# Reshaping a minibinder's interface with a DUF3060 protein

The target is a DUF3060 domain-containing protein from Streptomyces tanashiensis.

Target sequence: MAVDASRLTHTCAAADSVKVTAESAKVTLLGACASVVVEGLNNRLWVTATKVLEFTLFSEDNVAFCRSFPDDVTVMGLRNLPIACRER

Starting binder sequence: DKKEKVEKMLEQVRERVNKIANDPNLSSKKLARYLKALKRAMSSVLKKEKDEEGKEKIKEEFKEYFDKLDKKVSEYDSEDVKEQLENAKEVLN

Modelled complex:
Amino acid sequence: MAVDASRLTHTCAAADSVKVTAESAKVTLLGACASVVVEGLNNRLWVTATKVLEFTLFSEDNVAFCRSFPDDVTVMGLRNLPIACRER
Amino acid sequence: DKKEKVEKMLEQVRERVNKIANDPNLSSKKLARYLKALKRAMSSVLKKEKDEEGKEKIKEEFKEYFDKLDKKVSEYDSEDVKEQLENAKEVLN
Repeated sequence: MAVDASRLTHTCAAADSVKVTAESAKVTLLGACASVVVEGLNNRLWVTATKVLEFTLFSEDNVAFCRSFPDDVTVMGLRNLPIACRER
Repeated sequence: DKKEKVEKMLEQVRERVNKIANDPNLSSKKLARYLKALKRAMSSVLKKEKDEEGKEKIKEEFKEYFDKLDKKVSEYDSEDVKEQLENAKEVLN
């Protein structure tokens, strides 16, 4: 367990649904995910590709950097920021 | 649209209440924090729902959730947790 190094890398298969409930983690998602749902606190995510990107009502202070645009981006909760995740 | 978003928000509130009520290993510190976040979430749902009849229906649902949470909080000897639950109930006013 690497508590002081809260850094995770996951490579998605096309059907993978990822839910991030961590606190203060740095999460790198490689490949193309079916969905990425953020429910944690103060996380930083680097998302290569996903169909769905969602920040839930209970997510706070999260940032997600997208290398490609998801089909759907839903932002709830407080102070969550999707960067380069929407064309408009 | 707004109605679809409110329904999604309500589902998330439902899920969180059940997670809180059913977690046997929840510390009092985490419970107090979760109740504070729950108040914020419930307030957001009520602000998003513009129809007054809809707001009252949602408040009736929240009352049932507070009954479950009263039982959970009774397992704790913590004034902070009790205070946070009472603060959360203020969304019904």

Every structure and every effect on binding described here comes from computation rather than measurement.

## The binder helices around target Phe58

The first mutant of the binder is Val13Trp/Arg16Tyr/Leu38Ile, and its predicted affinity falls far below that of the starting template. In the template, binder Arg16 on helix 1 forms a salt bridge with target Glu39 and lies against target Phe58, as does binder Leu38 on helix 2. Tyrosine cannot supply that charge, and tryptophan may crowd the spot where valine grazed target Leu57 and Phe58. The mutant has no reliably modelled placement, so these explanations are tentative.

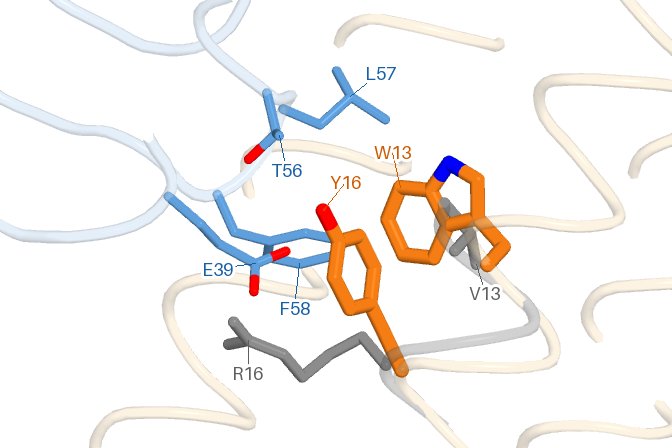
Arg16Tyr and Val13Trp laid onto the template's pose, with old side chains in gray, new ones in orange, and target Glu39, Thr56, Leu57 and Phe58 in blue. Each close-up shows one of several predicted models, with close polar atoms joined by dashes; the text counts only contacts that most of the models share.

Lys5Met/Lys48Val leaves predicted affinity about the same. On helix 1, the new methionine rests against target Met76, which the lysine only brushed, and binder Met9 now reaches it too. Binder position 48 on helix 2 makes no lasting contact with either side chain. Extra hydrophobic contact does not guarantee a gain, and neither mutation is kept.

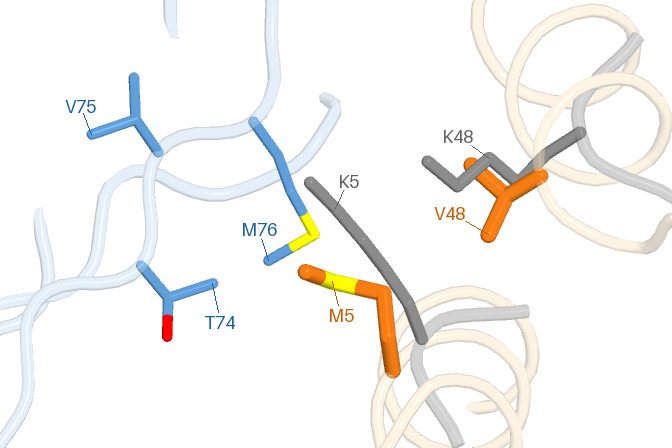
Lys5Met and Lys48Val, with target Thr74, Val75 and Met76.

With Gln12Ser/Arg33Glu/Ala37Tyr, predicted affinity decreases sharply. Binder Gln12 on helix 1 hydrogen-bonds to target Glu54 and the backbone of target Leu57, a span that serine is probably too short to cover. On helix 2, Arg33Glu puts a negative charge where arginine paired with target Glu23, and Ala37Tyr adds bulk near target Phe58. Any of these could hurt, but the mutant's position is too uncertain to reveal its contacts.

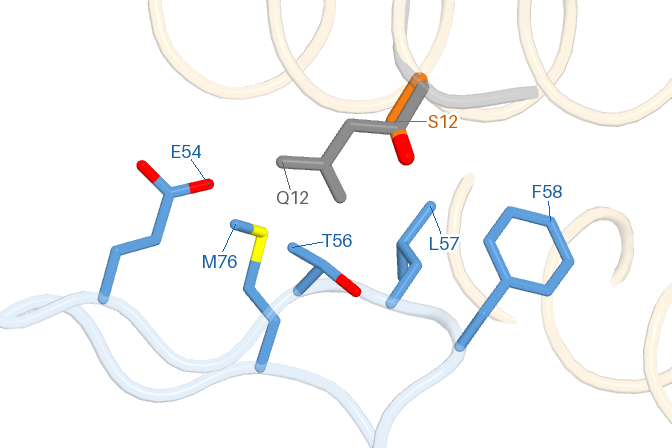
Gln12Ser laid onto the template's pose, near target Glu54, Thr56 and Leu57.

Lys5Ile/Arg16Asn/Arg40Lys brings a large fall in predicted affinity, and no dependable complex emerges. Asparagine is short and neutral, so it cannot reproduce the salt bridge from binder Arg16 to target Glu39. Lysine keeps the charge of binder Arg40, but may fit target Glu60 and Leu78 differently. The lysine replaced at binder position 5 had little contact to lose.

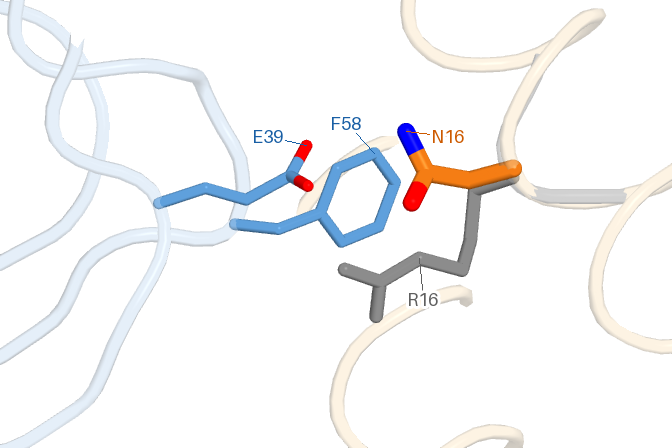
Arg16Asn laid onto the template's pose, beside target Glu39 and Phe58.

For Lys5Met/Leu38Met, predicted affinity rises, and this mutant becomes the template. Binder Met38 lies against target Phe58 as the leucine did, binder Met5 only skims target Thr74 and Met76, and binder Arg33 gains contact with target Leu41. Flexible methionine may settle more comfortably against the aromatic ring. The earlier neutral result with Lys5Met hints at a role for Leu38Met, but neither mutation is tested alone.

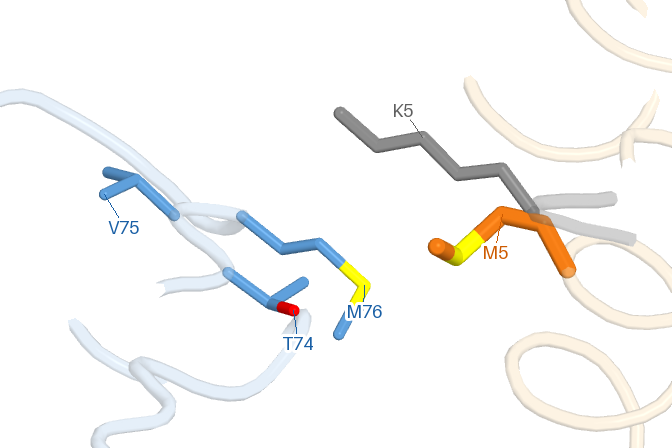
Lys5Met beside target Thr74, Val75 and Met76.

## Helix 1 and the strand carrying target Glu54

Gln12Met/Glu15Gln/Arg40Leu makes predicted affinity fall steeply. Binder Met12 touches target Thr56, Leu57 and Met76, but gives up glutamine's hydrogen bonds to target Glu54 and the Leu57 backbone. Glu15Gln removes a salt bridge to target Lys19, along with a likely repulsion from target Glu39. Binder Leu40 retains contact with target Leu78, while binder Arg33 leaves target Leu41. The new packing apparently cannot repay the lost polar interactions.

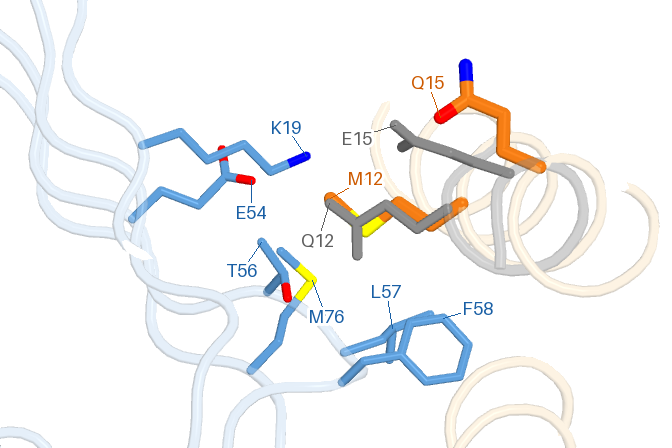
Gln12Met and Glu15Gln, with target Lys19, Glu54, Thr56, Leu57 and Met76.

In Met5Asn/Gln12Met/Lys30His, predicted affinity again decreases greatly. Binder Met12 makes the same trade of hydrogen bonds for packing, binder positions 5 and 30 lose their faint contacts, and binder Glu15 parts from target Lys19. Gln12Met is a suspect in both mutants, since covering polar groups without giving them a partner is generally costly. The template stays as it is.

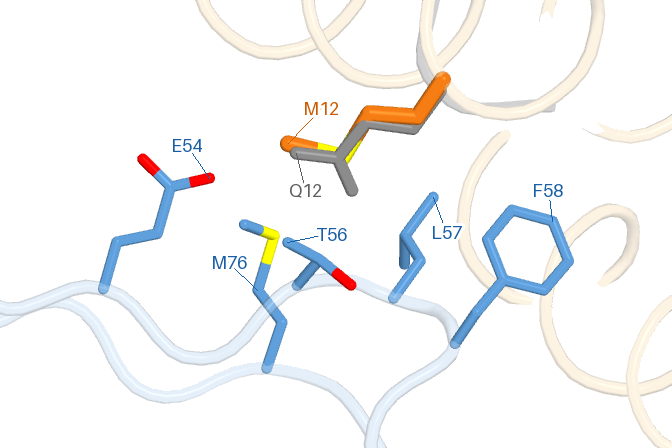
Gln12Met among target Glu54, Thr56, Leu57, Phe58 and Met76.

## The surface around target Leu57, Met76 and Leu78

Ser28Ala/Tyr34Glu/Ser44Leu, all on helix 2, increases predicted affinity and is carried forward. Where binder Ser44 hardly reached target Leu57, leucine nestles against target Leu57, Gly77 and Leu78. Binder Met5 and Lys8 also close in on target Met76, although binder Glu15 loses its salt bridge and binder Arg33 leaves target Leu41. Covering the nonpolar patch is a plausible source of the gain. Binder positions 28 and 34 make no persistent target contact, but could contribute through the helix itself.

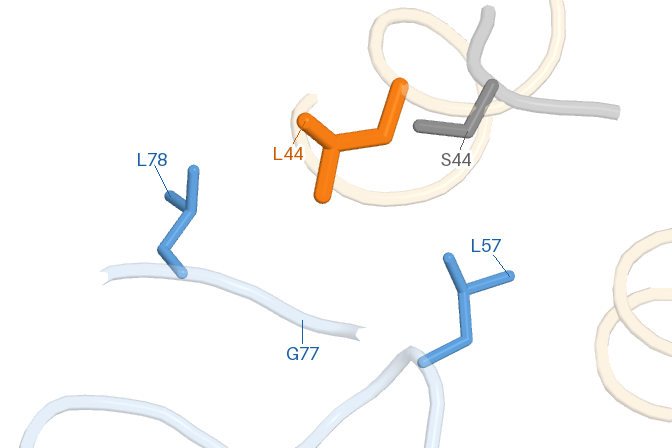
Ser44Leu with target Leu57, Gly77 and Leu78.

With Ala37Ile/Leu44Lys, predicted affinity falls. Binder Ile37 makes fuller contact with target Phe58, and binder Lys44 still touches target Leu57 while hydrogen-bonding to the backbone of target Met76 and Gly77. However, the packing against target Leu78 disappears, and binder Gln12 and Val45 no longer rest on target Leu57. New hydrogen bonds seem a poor exchange for that nonpolar fit.

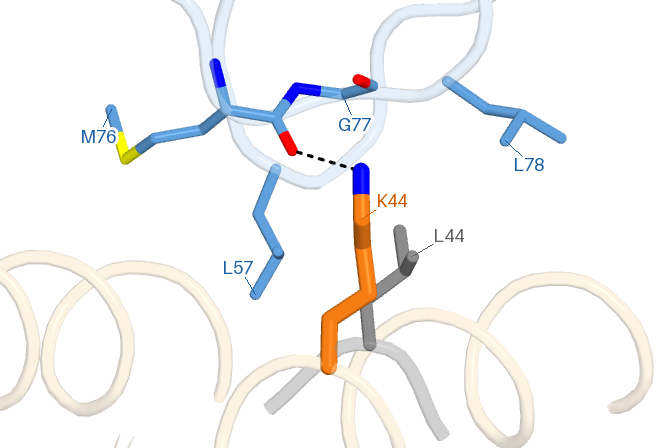
Leu44Lys with target Leu57, Met76, Gly77 and Leu78.

Lys8Ser/Met9Ser/Ala37Ile produces a large decrease in predicted affinity. Binder Lys8 paired its charged tip with target Glu54 and leaned on target Met76, and serine does neither. Binder Ser9 keeps contact with target Leu57 but lets go of target Met76, as does binder Gln12. Binder Ile37 again meets target Phe58, which apparently cannot offset the contacts stripped from helix 1.

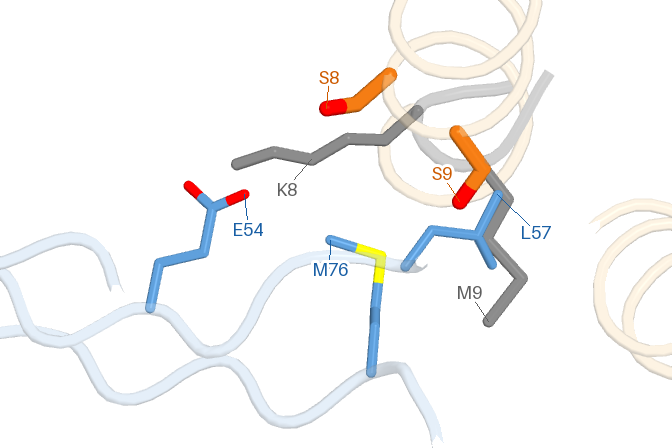
Met9Ser and Lys8Ser, with target Glu54, Leu57 and Met76.

Next is Ala37Phe/Ala41Trp/Leu44Trp, for which predicted affinity falls sharply. Binder Phe37 finds no stable partner, and binder Trp41 touches target Leu57 and Phe58, which alanine already reached. Binder Trp44 stays on target Leu57 and Leu78 and hydrogen-bonds to the target Met76 backbone. Meanwhile, binder Met38 loses target Phe58, and binder Gln12 shifts its packing from target Leu57 to Phe58. The large rings probably disturb an already close fit.

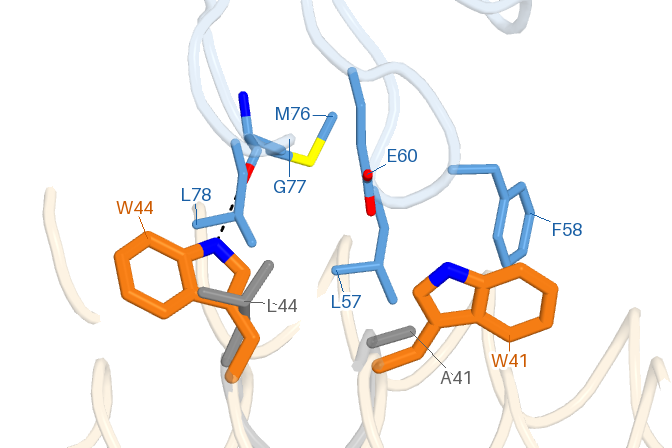
Leu44Trp and Ala41Trp, with target Leu57, Phe58, Met76 and Leu78.

## Helix 2 and the loops bearing target Glu23 and Glu39

Arg33Tyr/Leu44Val decreases predicted affinity. Tyrosine lies against target Leu41 but forfeits arginine's salt bridge to target Glu23. Valine still meets target Leu57 and Leu78, yet no longer reaches target Gly77, and it generally suits a helix less well than leucine. Either change could explain the decline, and the template is retained.

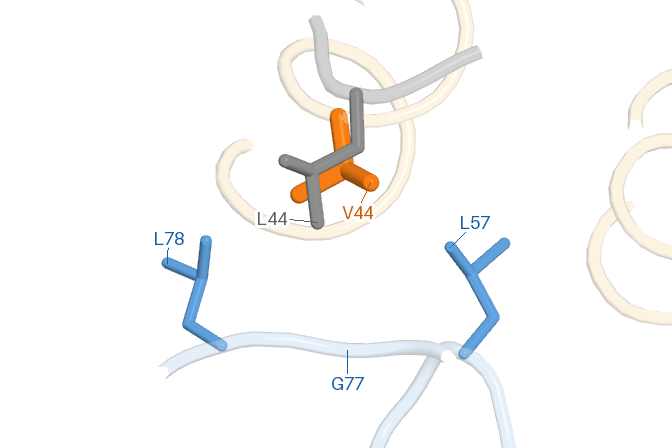
Leu44Val beside target Leu57, Gly77 and Leu78.

With Arg33Lys/Ala37Arg/Tyr65Ala, predicted affinity rises, and all three mutations join the template. Binder Lys33 preserves the salt bridge to target Glu23. Whereas alanine only grazed target Phe58, binder Arg37 hydrogen-bonds to the backbone of target Glu39 and Phe58 and lies along target Leu41. Binder Arg40 also gains contact with target Leu78.

Arginine's reach and hydrogen-bond donors may suit these loops better than the isoleucine and aromatic rings tried at binder position 37. Its share of the gain is not isolated, however, and Tyr65Ala on helix 3 could act indirectly despite making no sustained target contact.

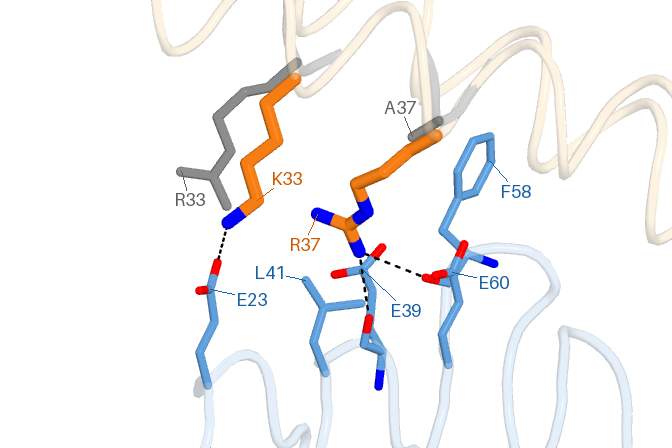
Ala37Arg and Arg33Lys, with target Glu23, Glu39, Leu41, Phe58 and Glu60.

## The periphery and the center of the interface

Lys3Gln/Lys63Glu leaves predicted affinity essentially unchanged. These binder positions, on helices 1 and 3, do not engage the target before or after mutation. Making them less positive seems to matter little, and the mutations are not adopted.

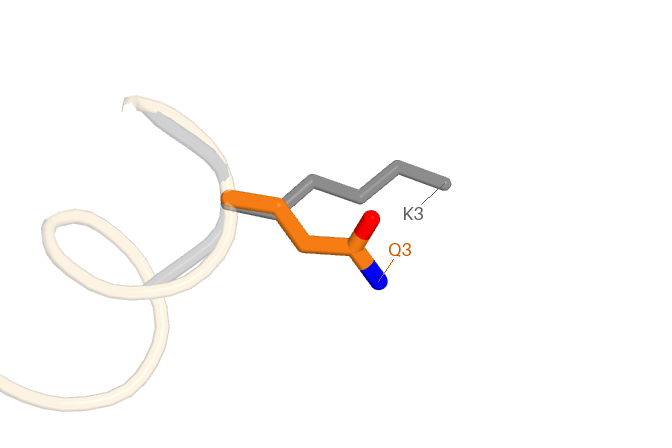
Lys3Gln, with no target residue near enough to be drawn.

For Arg16Trp/Met38Lys/Ala41Leu, predicted affinity falls a long way. The new side chains all touch target Phe58, but tryptophan loses the salt bridge to target Glu39, and lysine brings a charge into a nonpolar contact. Binder Leu41 reaches target Glu60 and Leu78 in place of target Leu57. The effects spread: binder Lys33 loses its pairing with target Glu23, and binder Arg37 trades its hydrogen bond to the target Glu39 backbone for a salt bridge with target Glu60. Binder Arg40 ends up near the like-charged target Arg79. This pattern suggests that helix 2 sits less well.

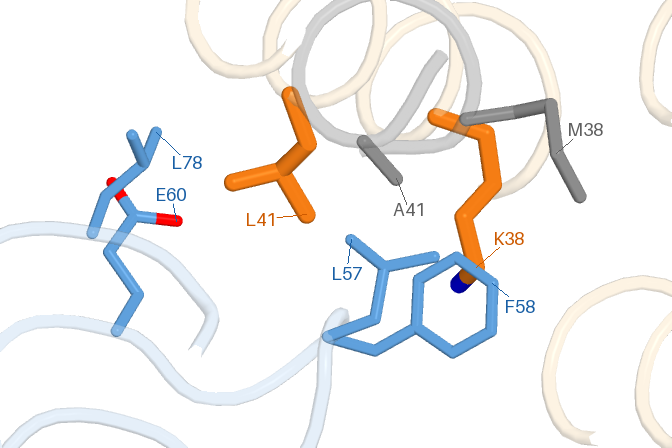
Ala41Leu and Met38Lys, with target Leu57, Phe58, Glu60 and Leu78.

Gln12Asn/Lys33Trp/Arg40Lys causes a steep decrease in predicted affinity. Asparagine, a methylene shorter than glutamine, still bonds to the target Leu57 backbone but misses target Glu54. Tryptophan exchanges the salt bridge with target Glu23 for contact with target Leu41. Binder Lys40 still pairs with target Glu60, though close to the positive target Arg79. Binder Arg37 also loses its bond to target Glu39, and binder Leu44 slips off target Gly77. Even conservative substitutions may fail where exact reach matters.

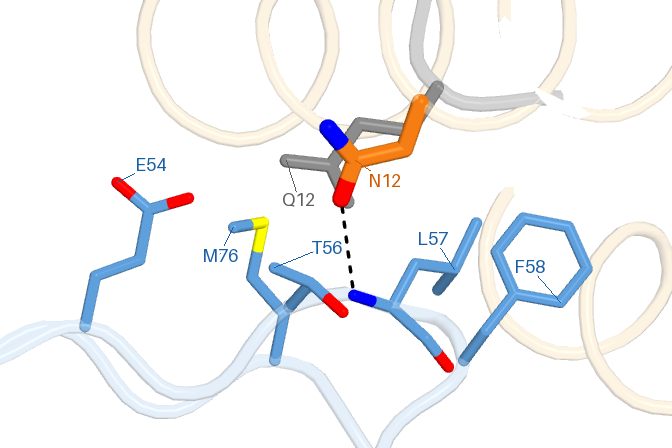
Gln12Asn among target Glu54, Thr56, Leu57, Phe58 and Met76.

With Arg16Asn/Leu44Phe/Val45Leu, predicted affinity falls, so the template stands. Binder Asn16 keeps contact with target Phe58 but loses the salt bridge to target Glu39. Binder Phe44 covers the same patch as leucine and adds target Met76, while binder Leu45 barely reaches target Leu57, against which valine sat snugly. The wider aromatic contact does not appear to make up for these losses.

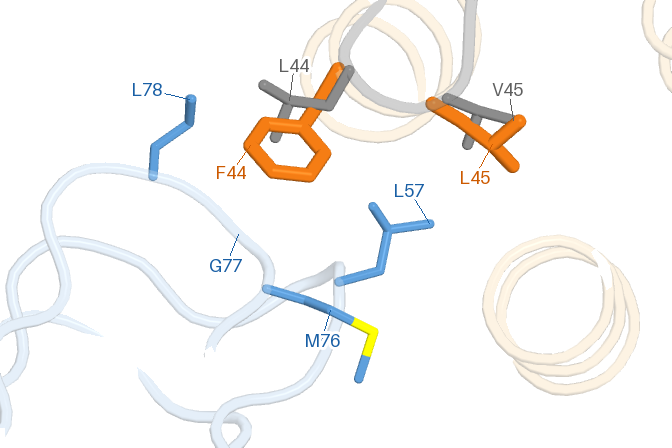
Leu44Phe and Val45Leu, with target Leu57, Met76, Gly77 and Leu78.

## The interface as a whole

The best design carries Lys5Met/Ser28Ala/Arg33Lys/Tyr34Glu/Ala37Arg/Leu38Met/Ser44Leu/Tyr65Ala. Its predicted affinity is far above that of the starting binder, and its interface is modelled with confidence.

Final binder sequence: DKKEMVEKMLEQVRERVNKIANDPNLSAKKLAKELKRMKRAMSLVLKKEKDEEGKEKIKEEFKEAFDKLDKKVSEYDSEDVKEQLENAKEVLN

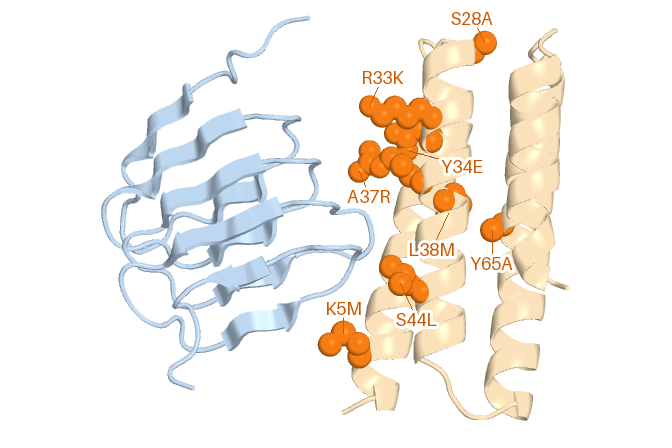
The final complex, with the target in pale blue, the binder in pale orange and side chains that differ from the start as orange spheres.

The predictions favor a closely fitted nonpolar center over target Leu57, Phe58, Met76 and Leu78. The binder supplies it with flexible methionines at positions 5, 9 and 38, a small alanine at 41, leucine at 44 and valine at 45.

Around that center, they favor polar side chains with the charge and length to reach their partners. Binder Lys8, Arg16, Lys33 and Arg40 pair with target Glu54, Glu39, Glu23 and Glu60, respectively, and either lysine or arginine can form the bridge at position 33. Binder Gln12 links target Glu54 with the target Leu57 backbone, while binder Arg37 bonds to the backbone of the target's loops.

Because the mutations come in groups, the case for any one residue is an inference. Still, every mutant that replaces binder Gln12 or Arg16, removes the positive charge at position 33 or enlarges Ala41 has lower predicted affinity. The predictions also argue against shrinking binder positions 8 and 9 to serine, or exchanging Leu44 for a charged, shorter or aromatic side chain. They favor adding contacts where a small side chain leaves room, while keeping the central hydrogen bonds and the salt bridges to the target's glutamates.